# Nanobody variants against UPF0179 protein B6U71_00955

The target is B6U71_00955, an archaeal UPF0179 protein, or possibly one domain of it. The site spans strands, loops and helices, mixing hydrophobic patches, charged side chains and exposed backbone.

Target sequence: MITLIGKALAEEGLEFQYRGPLMECRTCKLKNVCFNLDEGKWYRITKIRDKEHDCKIHEGGKVVTVEVEEIPVPIIISAKNVVEGETITYKPVSCRDTKCEYYPLCHPIGLREGDKIKIVKVLENVECDKKNLKKVLVTW

Starting nanobody sequence: QVQLQESGGGLVQPGGSLRLSCAASGFTVGNYRMYWVRQAPEKGLEWVSTISWYEGSTYYKDSVKGRFTVSRDNAKNTLYLQMNSLKPEDAAQYYCAKNVTISGGGYATFDSRGQGTQVTVSS

Predicted structure:
Amino acid sequence: MITLIGKALAEEGLEFQYRGPLMECRTCKLKNVCFNLDEGKWYRITKIRDKEHDCKIHEGGKVVTVEVEEIPVPIIISAKNVVEGETITYKPVSCRDTKCEYYPLCHPIGLREGDKIKIVKVLENVECDKKNLKKVLVTW
Amino acid sequence: QVQLQESGGGLVQPGGSLRLSCAASGFTVGNYRMYWVRQAPEKGLEWVSTISWYEGSTYYKDSVKGRFTVSRDNAKNTLYLQMNSLKPEDAAQYYCAKNVTISGGGYATFDSRGQGTQVTVSS
Repeated sequence: MITLIGKALAEEGLEFQYRGPLMECRTCKLKNVCFNLDEGKWYRITKIRDKEHDCKIHEGGKVVTVEVEEIPVPIIISAKNVVEGETITYKPVSCRDTKCEYYPLCHPIGLREGDKIKIVKVLENVECDKKNLKKVLVTW
Repeated sequence: QVQLQESGGGLVQPGGSLRLSCAASGFTVGNYRMYWVRQAPEKGLEWVSTISWYEGSTYYKDSVKGRFTVSRDNAKNTLYLQMNSLKPEDAAQYYCAKNVTISGGGYATFDSRGQGTQVTVSS
């Protein structure tokens, strides 16, 4: 999978989360390459190609073509029926404490209630006064 | 409230060593990818090092491999960067960051970062 990344960050092994398109890029002729990723998913740079392009939104004005692979995403879900290898219907944790350190894992970007997620790995239980929760690695 | 505080910067001669610290509060460093980035005058932010969450795998920019070592102490909730054999090109404001996110045209942001600590290398 190929995308464009600001030259200063283009290093093999860099892992990053894609946050979706920017409005400033909607008229850019490179947008189909830059928008090639899914919002909320994580990627790892596997190769750096030498082809550079001008980009107005980057400091220094350059992006470089990279190859990336999708990597599993850590999230927190209810502990009910969590089995490694299974595909389940995503239901977000109902807690809305935005100051909680786990909030981004309980309410991950790019997942909506009803999405099908595959449990790649079950990690640790998460201690939460209100709920029996588990941290898992998922793909979707 | 997520907070990161970098420390340990200073003035050092070429070939010298520094150890940077990043004290975190409001989250557990072992639960996130933690990054060291730096910014020199007139330059954009530059990725230096990553320690991956949970498993603790480490990654480095090519120019610092073998000289820099990233680590964490989960009991102290602190991230470290050991910098050896420092060069003038390493002089920068160093920041630790929680997660790196990319938007649209490859624009990078951080969920959180500290105020930074200055590393100066002078001969």

All structures and outcomes here are computed predictions, plausible but unverified by experiment. Each variant is compared with its parent, the best design so far. Numbering is sequential along each chain, not an antibody scheme.

## Arginine 33 to tyrosine

The binder with arginine 33 to tyrosine in CDR1 is a weaker predicted hit than the parent. Tyrosine still lies against target Glu15 and Trp42, but loses the salt bridge to Glu15, probably explaining the drop.

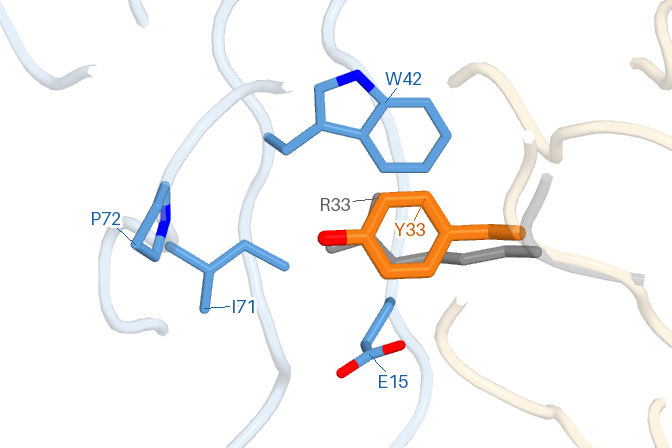
Arginine 33 (gray) to tyrosine (orange), with target residues including Glu15 and Trp42 in blue. Each close-up shows one of several predicted models, with close polar atoms joined by dashes; only those that persist from model to model count as bonds in the text.

## Phenylalanine 27 to proline, isoleucine 102 to arginine

Changing phenylalanine 27 to proline and isoleucine 102 to arginine reduces predicted binding. Pro27 contacts target Glu101 more fully, while Arg102 in CDR3 adds hydrogen bonds to target Thr3, Leu4 and Cys34. Placing charge beside hydrophobic target Ile5 and Phe16 may outweigh those gains, or proline may distort CDR1.

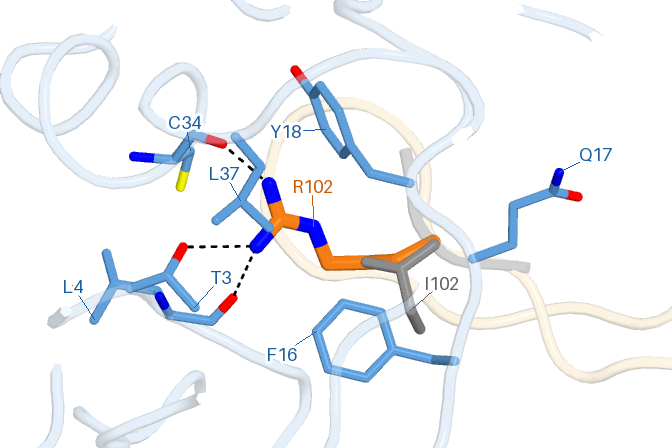
Isoleucine 102 to arginine, with target Thr3, Leu4, Phe16 and Cys34.

## Tyrosine 54 to leucine

Here tyrosine 54 to leucine in CDR2 keeps modelled binding steady, and the parent stays. Leucine preserves contact with target Leu123 but loses a hydrogen bond to target Lys121, which appears dispensable.

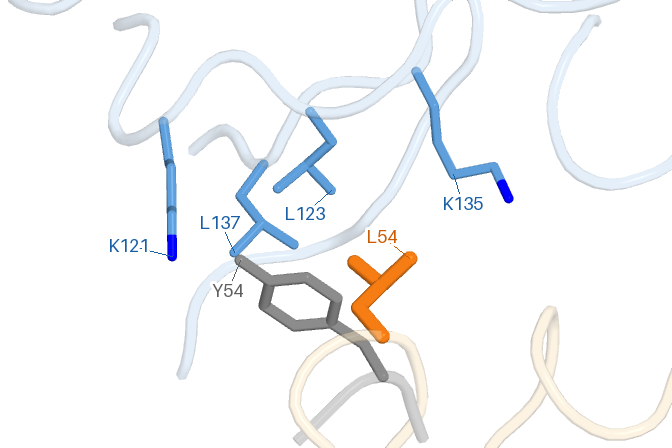
Tyrosine 54 to leucine, beside target Lys121 and Leu123.

## Threonine 101 to glycine

With threonine 101 to glycine, the binder is a stronger predicted hit and becomes the parent. Glycine gives up threonine's packing against target Arg19, while binder Asn99 gains a backbone hydrogen bond to that arginine. Binder Ala108 loses contact with target Leu9. Glycine's flexibility may let CDR3 settle more favorably.

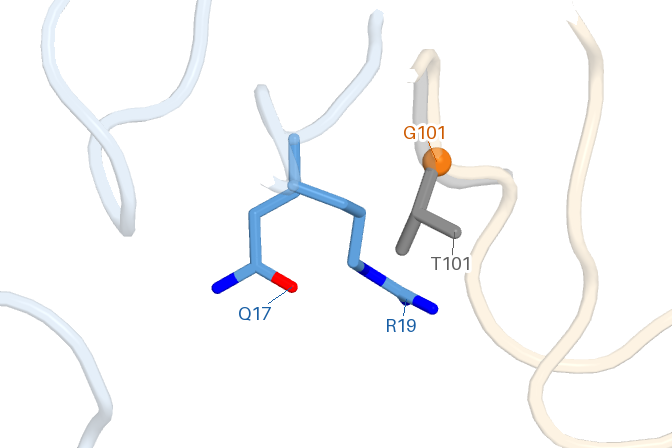
Threonine 101 to glycine, near target Gln17 and Arg19.

## Glutamate 55 to tryptophan

The glutamate 55 to tryptophan variant reduces computed binding. Glu55 in CDR2 forms a salt bridge with target Lys121, whereas tryptophan only grazes it. The charge pair probably matters more than added bulk.

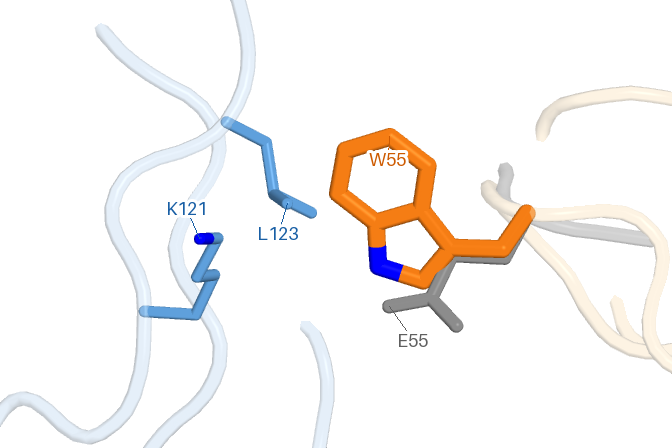
Glutamate 55 to tryptophan, with target Lys121 and Leu123.

## Threonine 28 to lysine

Here threonine 28 to lysine leaves predicted binding about level and is not kept. Packing against target Glu101 replaces hydrogen bonds to it, with no salt bridge despite the opposite charges. Contact with target Leu137 passes from binder Trp53 to Tyr54.

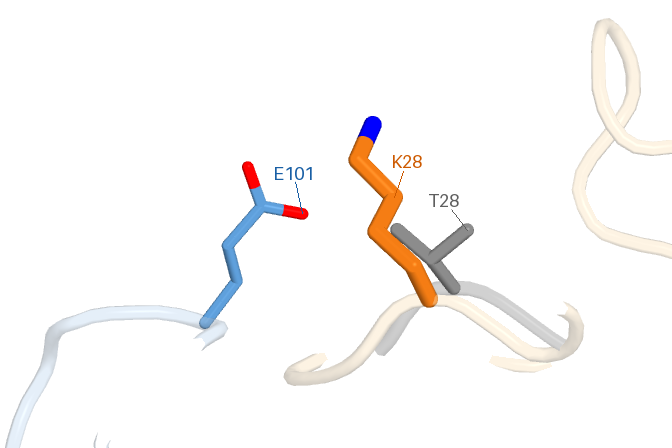
Threonine 28 to lysine, beside target Glu101.

## Tryptophan 53 to phenylalanine, tyrosine 107 to arginine

The binder with tryptophan 53 to phenylalanine and tyrosine 107 to arginine is a stronger predicted hit, and both changes carry forward. The smaller Phe53 still covers target Pro74, Leu123 and Leu137. Arg107 rests against target Leu22, which tyrosine only brushes in the parent. Binder Tyr32 and Ala108 gain contacts with target Leu105 and Leu9, respectively. Either change could account for the improvement.

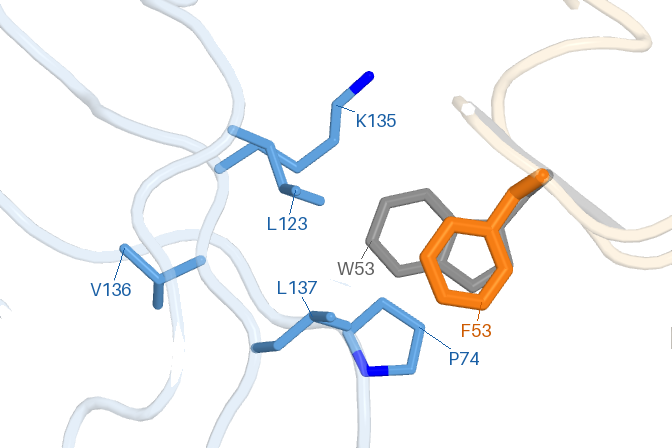
Tryptophan 53 to phenylalanine, with target Pro74, Leu123 and Leu137.

## Arginine 33 to tyrosine in the updated parent

In this parent, arginine 33 to tyrosine again reduces predicted binding. Tyrosine keeps target Trp42 but loses both packing and the salt bridge with target Glu15, supporting a role for the charge. Binder Phe53 also slips off target Leu123.

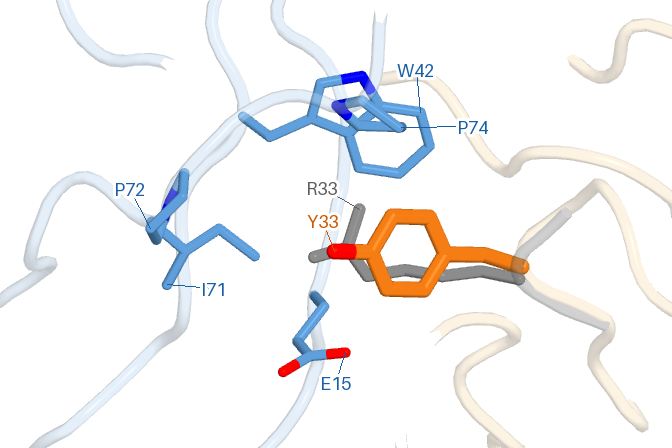
Arginine 33 to tyrosine, near target Glu15, Trp42 and Pro74.

## Arginine 33 to methionine

Here arginine 33 to methionine lowers modelled binding. Long and flexible but uncharged, methionine reaches target Trp42 without engaging Glu15. Neither an aromatic ring nor a hydrophobic chain seems to replace the salt bridge.

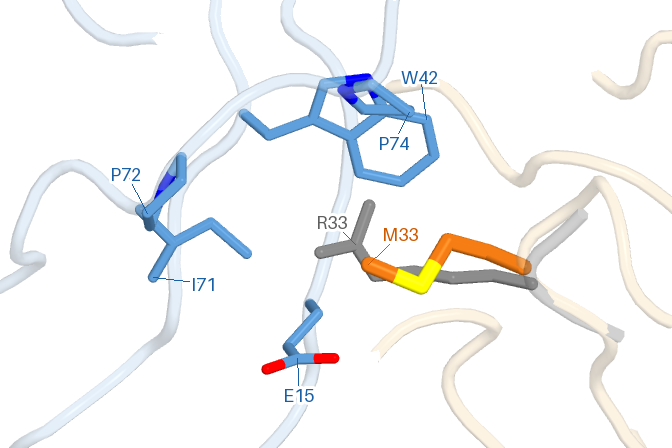
Arginine 33 to methionine, beside target Glu15 and Trp42.

## Lysine 98 to leucine, isoleucine 102 to aspartate

With lysine 98 to leucine and isoleucine 102 to aspartate, the binder is a weaker predicted hit. Asp102 retains the backbone hydrogen bonds to target Gln17 and Arg19 but puts a carboxylate against target Phe16, where shedding water is probably costly. Neither residue at binder position 98 contacts the target consistently, though that change could affect loop shape.

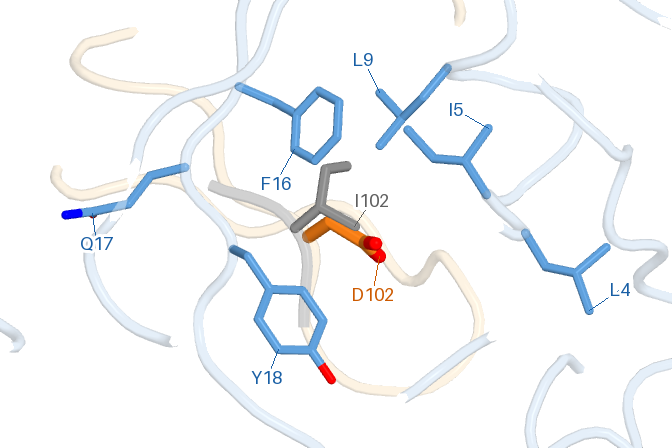
Isoleucine 102 to aspartate, with target Ile5, Leu9 and Phe16.

## Valine 100 to leucine, glycine 104 to alanine

Changing valine 100 to leucine and glycine 104 to alanine does essentially nothing to predicted binding, so neither is kept. Leu100 adds contacts with target Leu14 and Phe16, and Ala104 with target Pro21, Cys34 and Phe35. Binder Gly105 and Gly106 lose backbone hydrogen bonds to target His58 and Gly6, possibly cancelling the benefit.

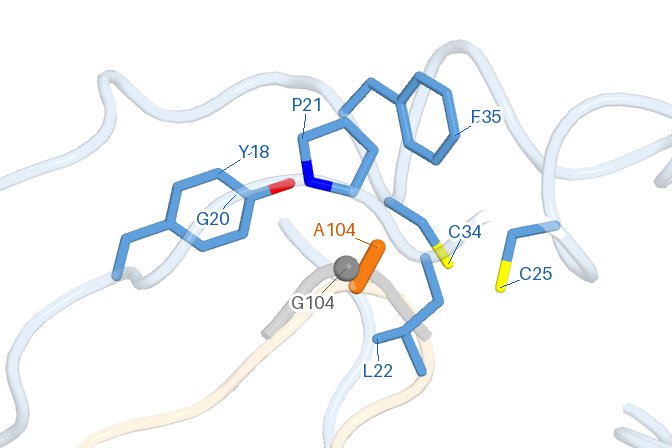
Glycine 104 to alanine, near target Pro21, Cys34 and Phe35.

## Phenylalanine 53 to tryptophan, glycine 104 to serine

Together, phenylalanine 53 to tryptophan and glycine 104 to serine lower computed binding. Trp53 touches the same target residues as phenylalanine. Ser104 adds packing with target Pro21, Cys25 and Phe35, plus a hydrogen bond to the backbone of target Leu22. These contacts do not explain the decline.

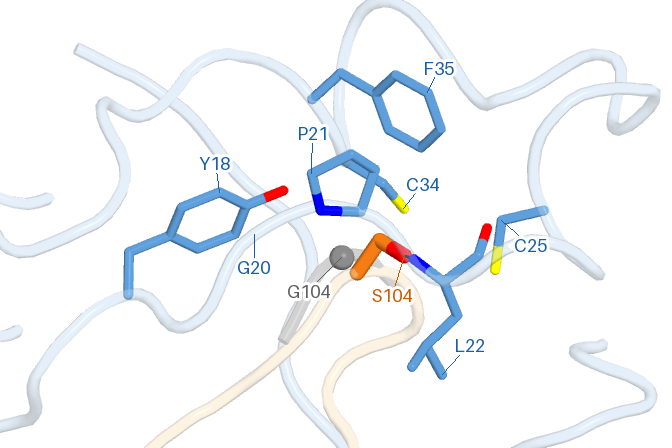
Glycine 104 to serine, with target Pro21, Leu22, Cys25 and Phe35.

## Valine 100 to leucine, glycine 104 to serine

The binder with valine 100 to leucine and glycine 104 to serine is a comparable predicted hit, and the parent stays. Both side chains add packing, but binder Gly105 and Gly106 lose their hydrogen bonds to the target. Serine's tolerance here hints that tryptophan drives the preceding decline, although neither variant isolates it.

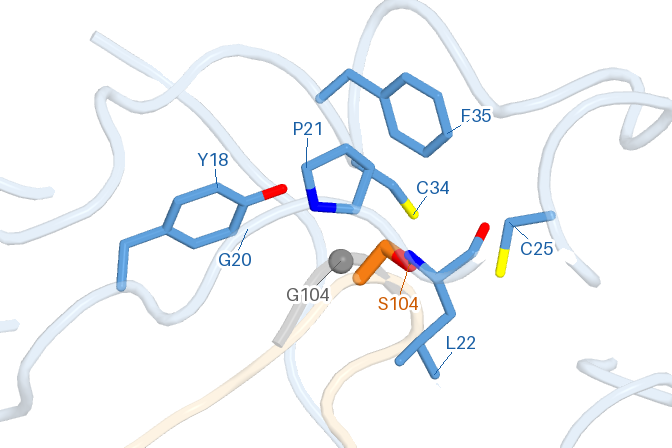
Glycine 104 to serine, beside target Leu22, Cys34 and Phe35.

## Isoleucine 102 to methionine

Isoleucine 102 to methionine has essentially no effect on modelled binding and is not kept. Methionine extends beyond target Phe16 to Ile5 and Leu9, while binder Gly106 and Ala108 lose contacts with target Gly6 and Leu9. This patch appears to accept another hydrophobic side chain without net gain.

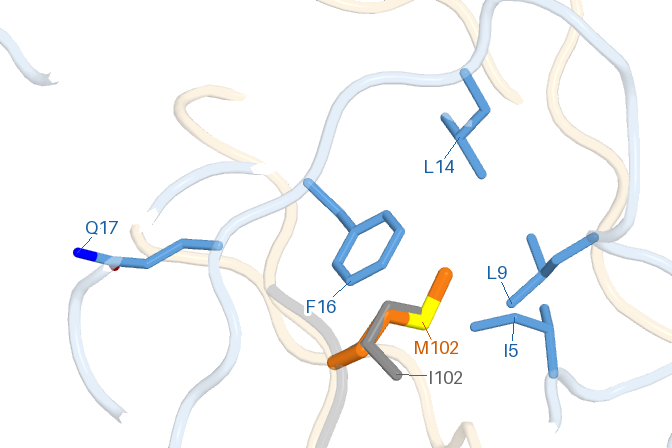
Isoleucine 102 to methionine, with target Ile5, Leu9 and Phe16.

## Phenylalanine 53 to valine, asparagine 99 to phenylalanine

Here phenylalanine 53 to valine with asparagine 99 to phenylalanine lowers predicted binding sharply. The short Val53 retains target Pro74 but no longer reaches Leu123 or Leu137. Phe99 still meets target Trp42 but lacks the backbone hydrogen bond to target Arg19. Either loss, or both, may be responsible.

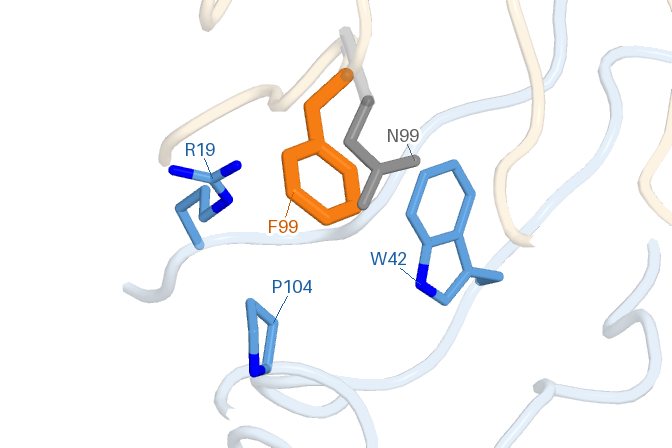
Asparagine 99 to phenylalanine, near target Arg19 and Trp42.

## Glycine 104 to arginine

With glycine 104 to arginine, the binder is a comparable predicted hit, so glycine stays. Arginine preserves the backbone hydrogen bond to target Gly20 and adds contacts with target Tyr18, Pro21 and Phe35. There seems to be room here, but little reward for filling it.

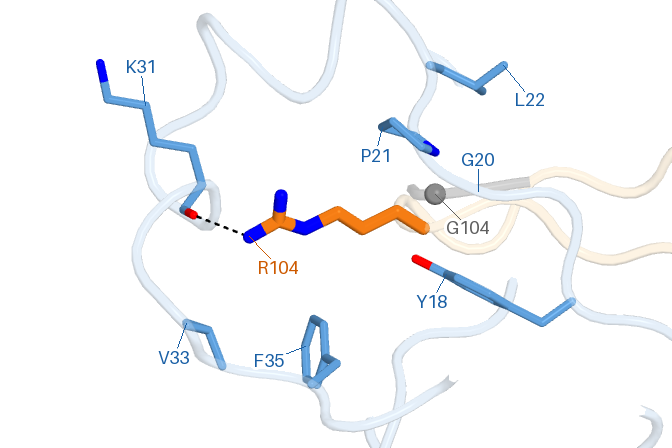
Glycine 104 to arginine, with target Tyr18, Pro21 and Phe35.

## Serine 103 to aspartate

The serine 103 to aspartate variant improves predicted binding and is kept. Serine rests against target Leu22, whereas aspartate only skims that region. Binder Arg107 shifts from target Leu22 to Ile57 and His58. The contacts offer no clear explanation, though attraction to nearby target Arg19 might contribute.

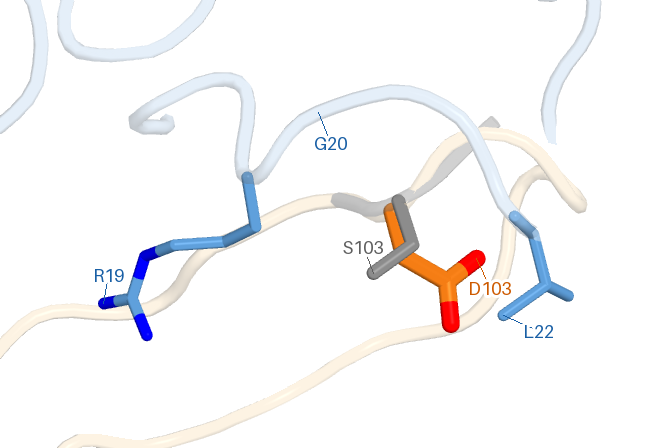
Serine 103 to aspartate, near target Arg19, Gly20 and Leu22.

## The overall best design

The best design combines tryptophan 53 to phenylalanine, threonine 101 to glycine, serine 103 to aspartate and tyrosine 107 to arginine. Its predicted binding is far better than the start's, and its interface is modelled with confidence.

Final sequence: QVQLQESGGGLVQPGGSLRLSCAASGFTVGNYRMYWVRQAPEKGLEWVSTISFYEGSTYYKDSVKGRFTVSRDNAKNTLYLQMNSLKPEDAAQYYCAKNVGIDGGGRATFDSRGQGTQVTVSS

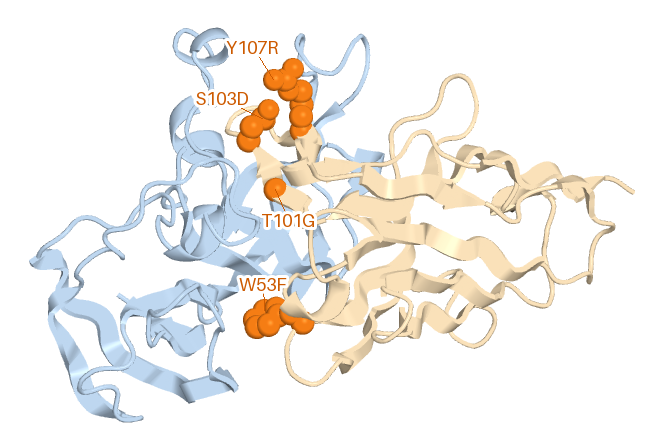
The final complex, with the target pale blue, the binder pale orange and side chains that differ from the start as orange spheres.

## What this target wants from a binder

The predictions favor a CDR3 whose backbone hydrogen-bonds to target Gly6, Gln17, Arg19, Gly20 and His58. Within that binder loop, they favor flexible Gly101, acidic Asp103 and a hydrophobic residue at 102 against target Phe16. Extra bulk at binder positions 100 and 104 brings no predicted gain.

Elsewhere, they favor binder Arg33 opposite target Glu15, glutamate over tryptophan at binder position 55 near target Lys121, and an aromatic ring at binder position 53 across target Pro74, Leu123 and Leu137. Binder Phe53 and Arg107 are supported as a pair.

The clearest thing to avoid is an uncharged replacement for binder Arg33. Charge at 102, a small side chain at 53 and a bulky one at 99 also look unfavorable, though that evidence comes only from paired changes.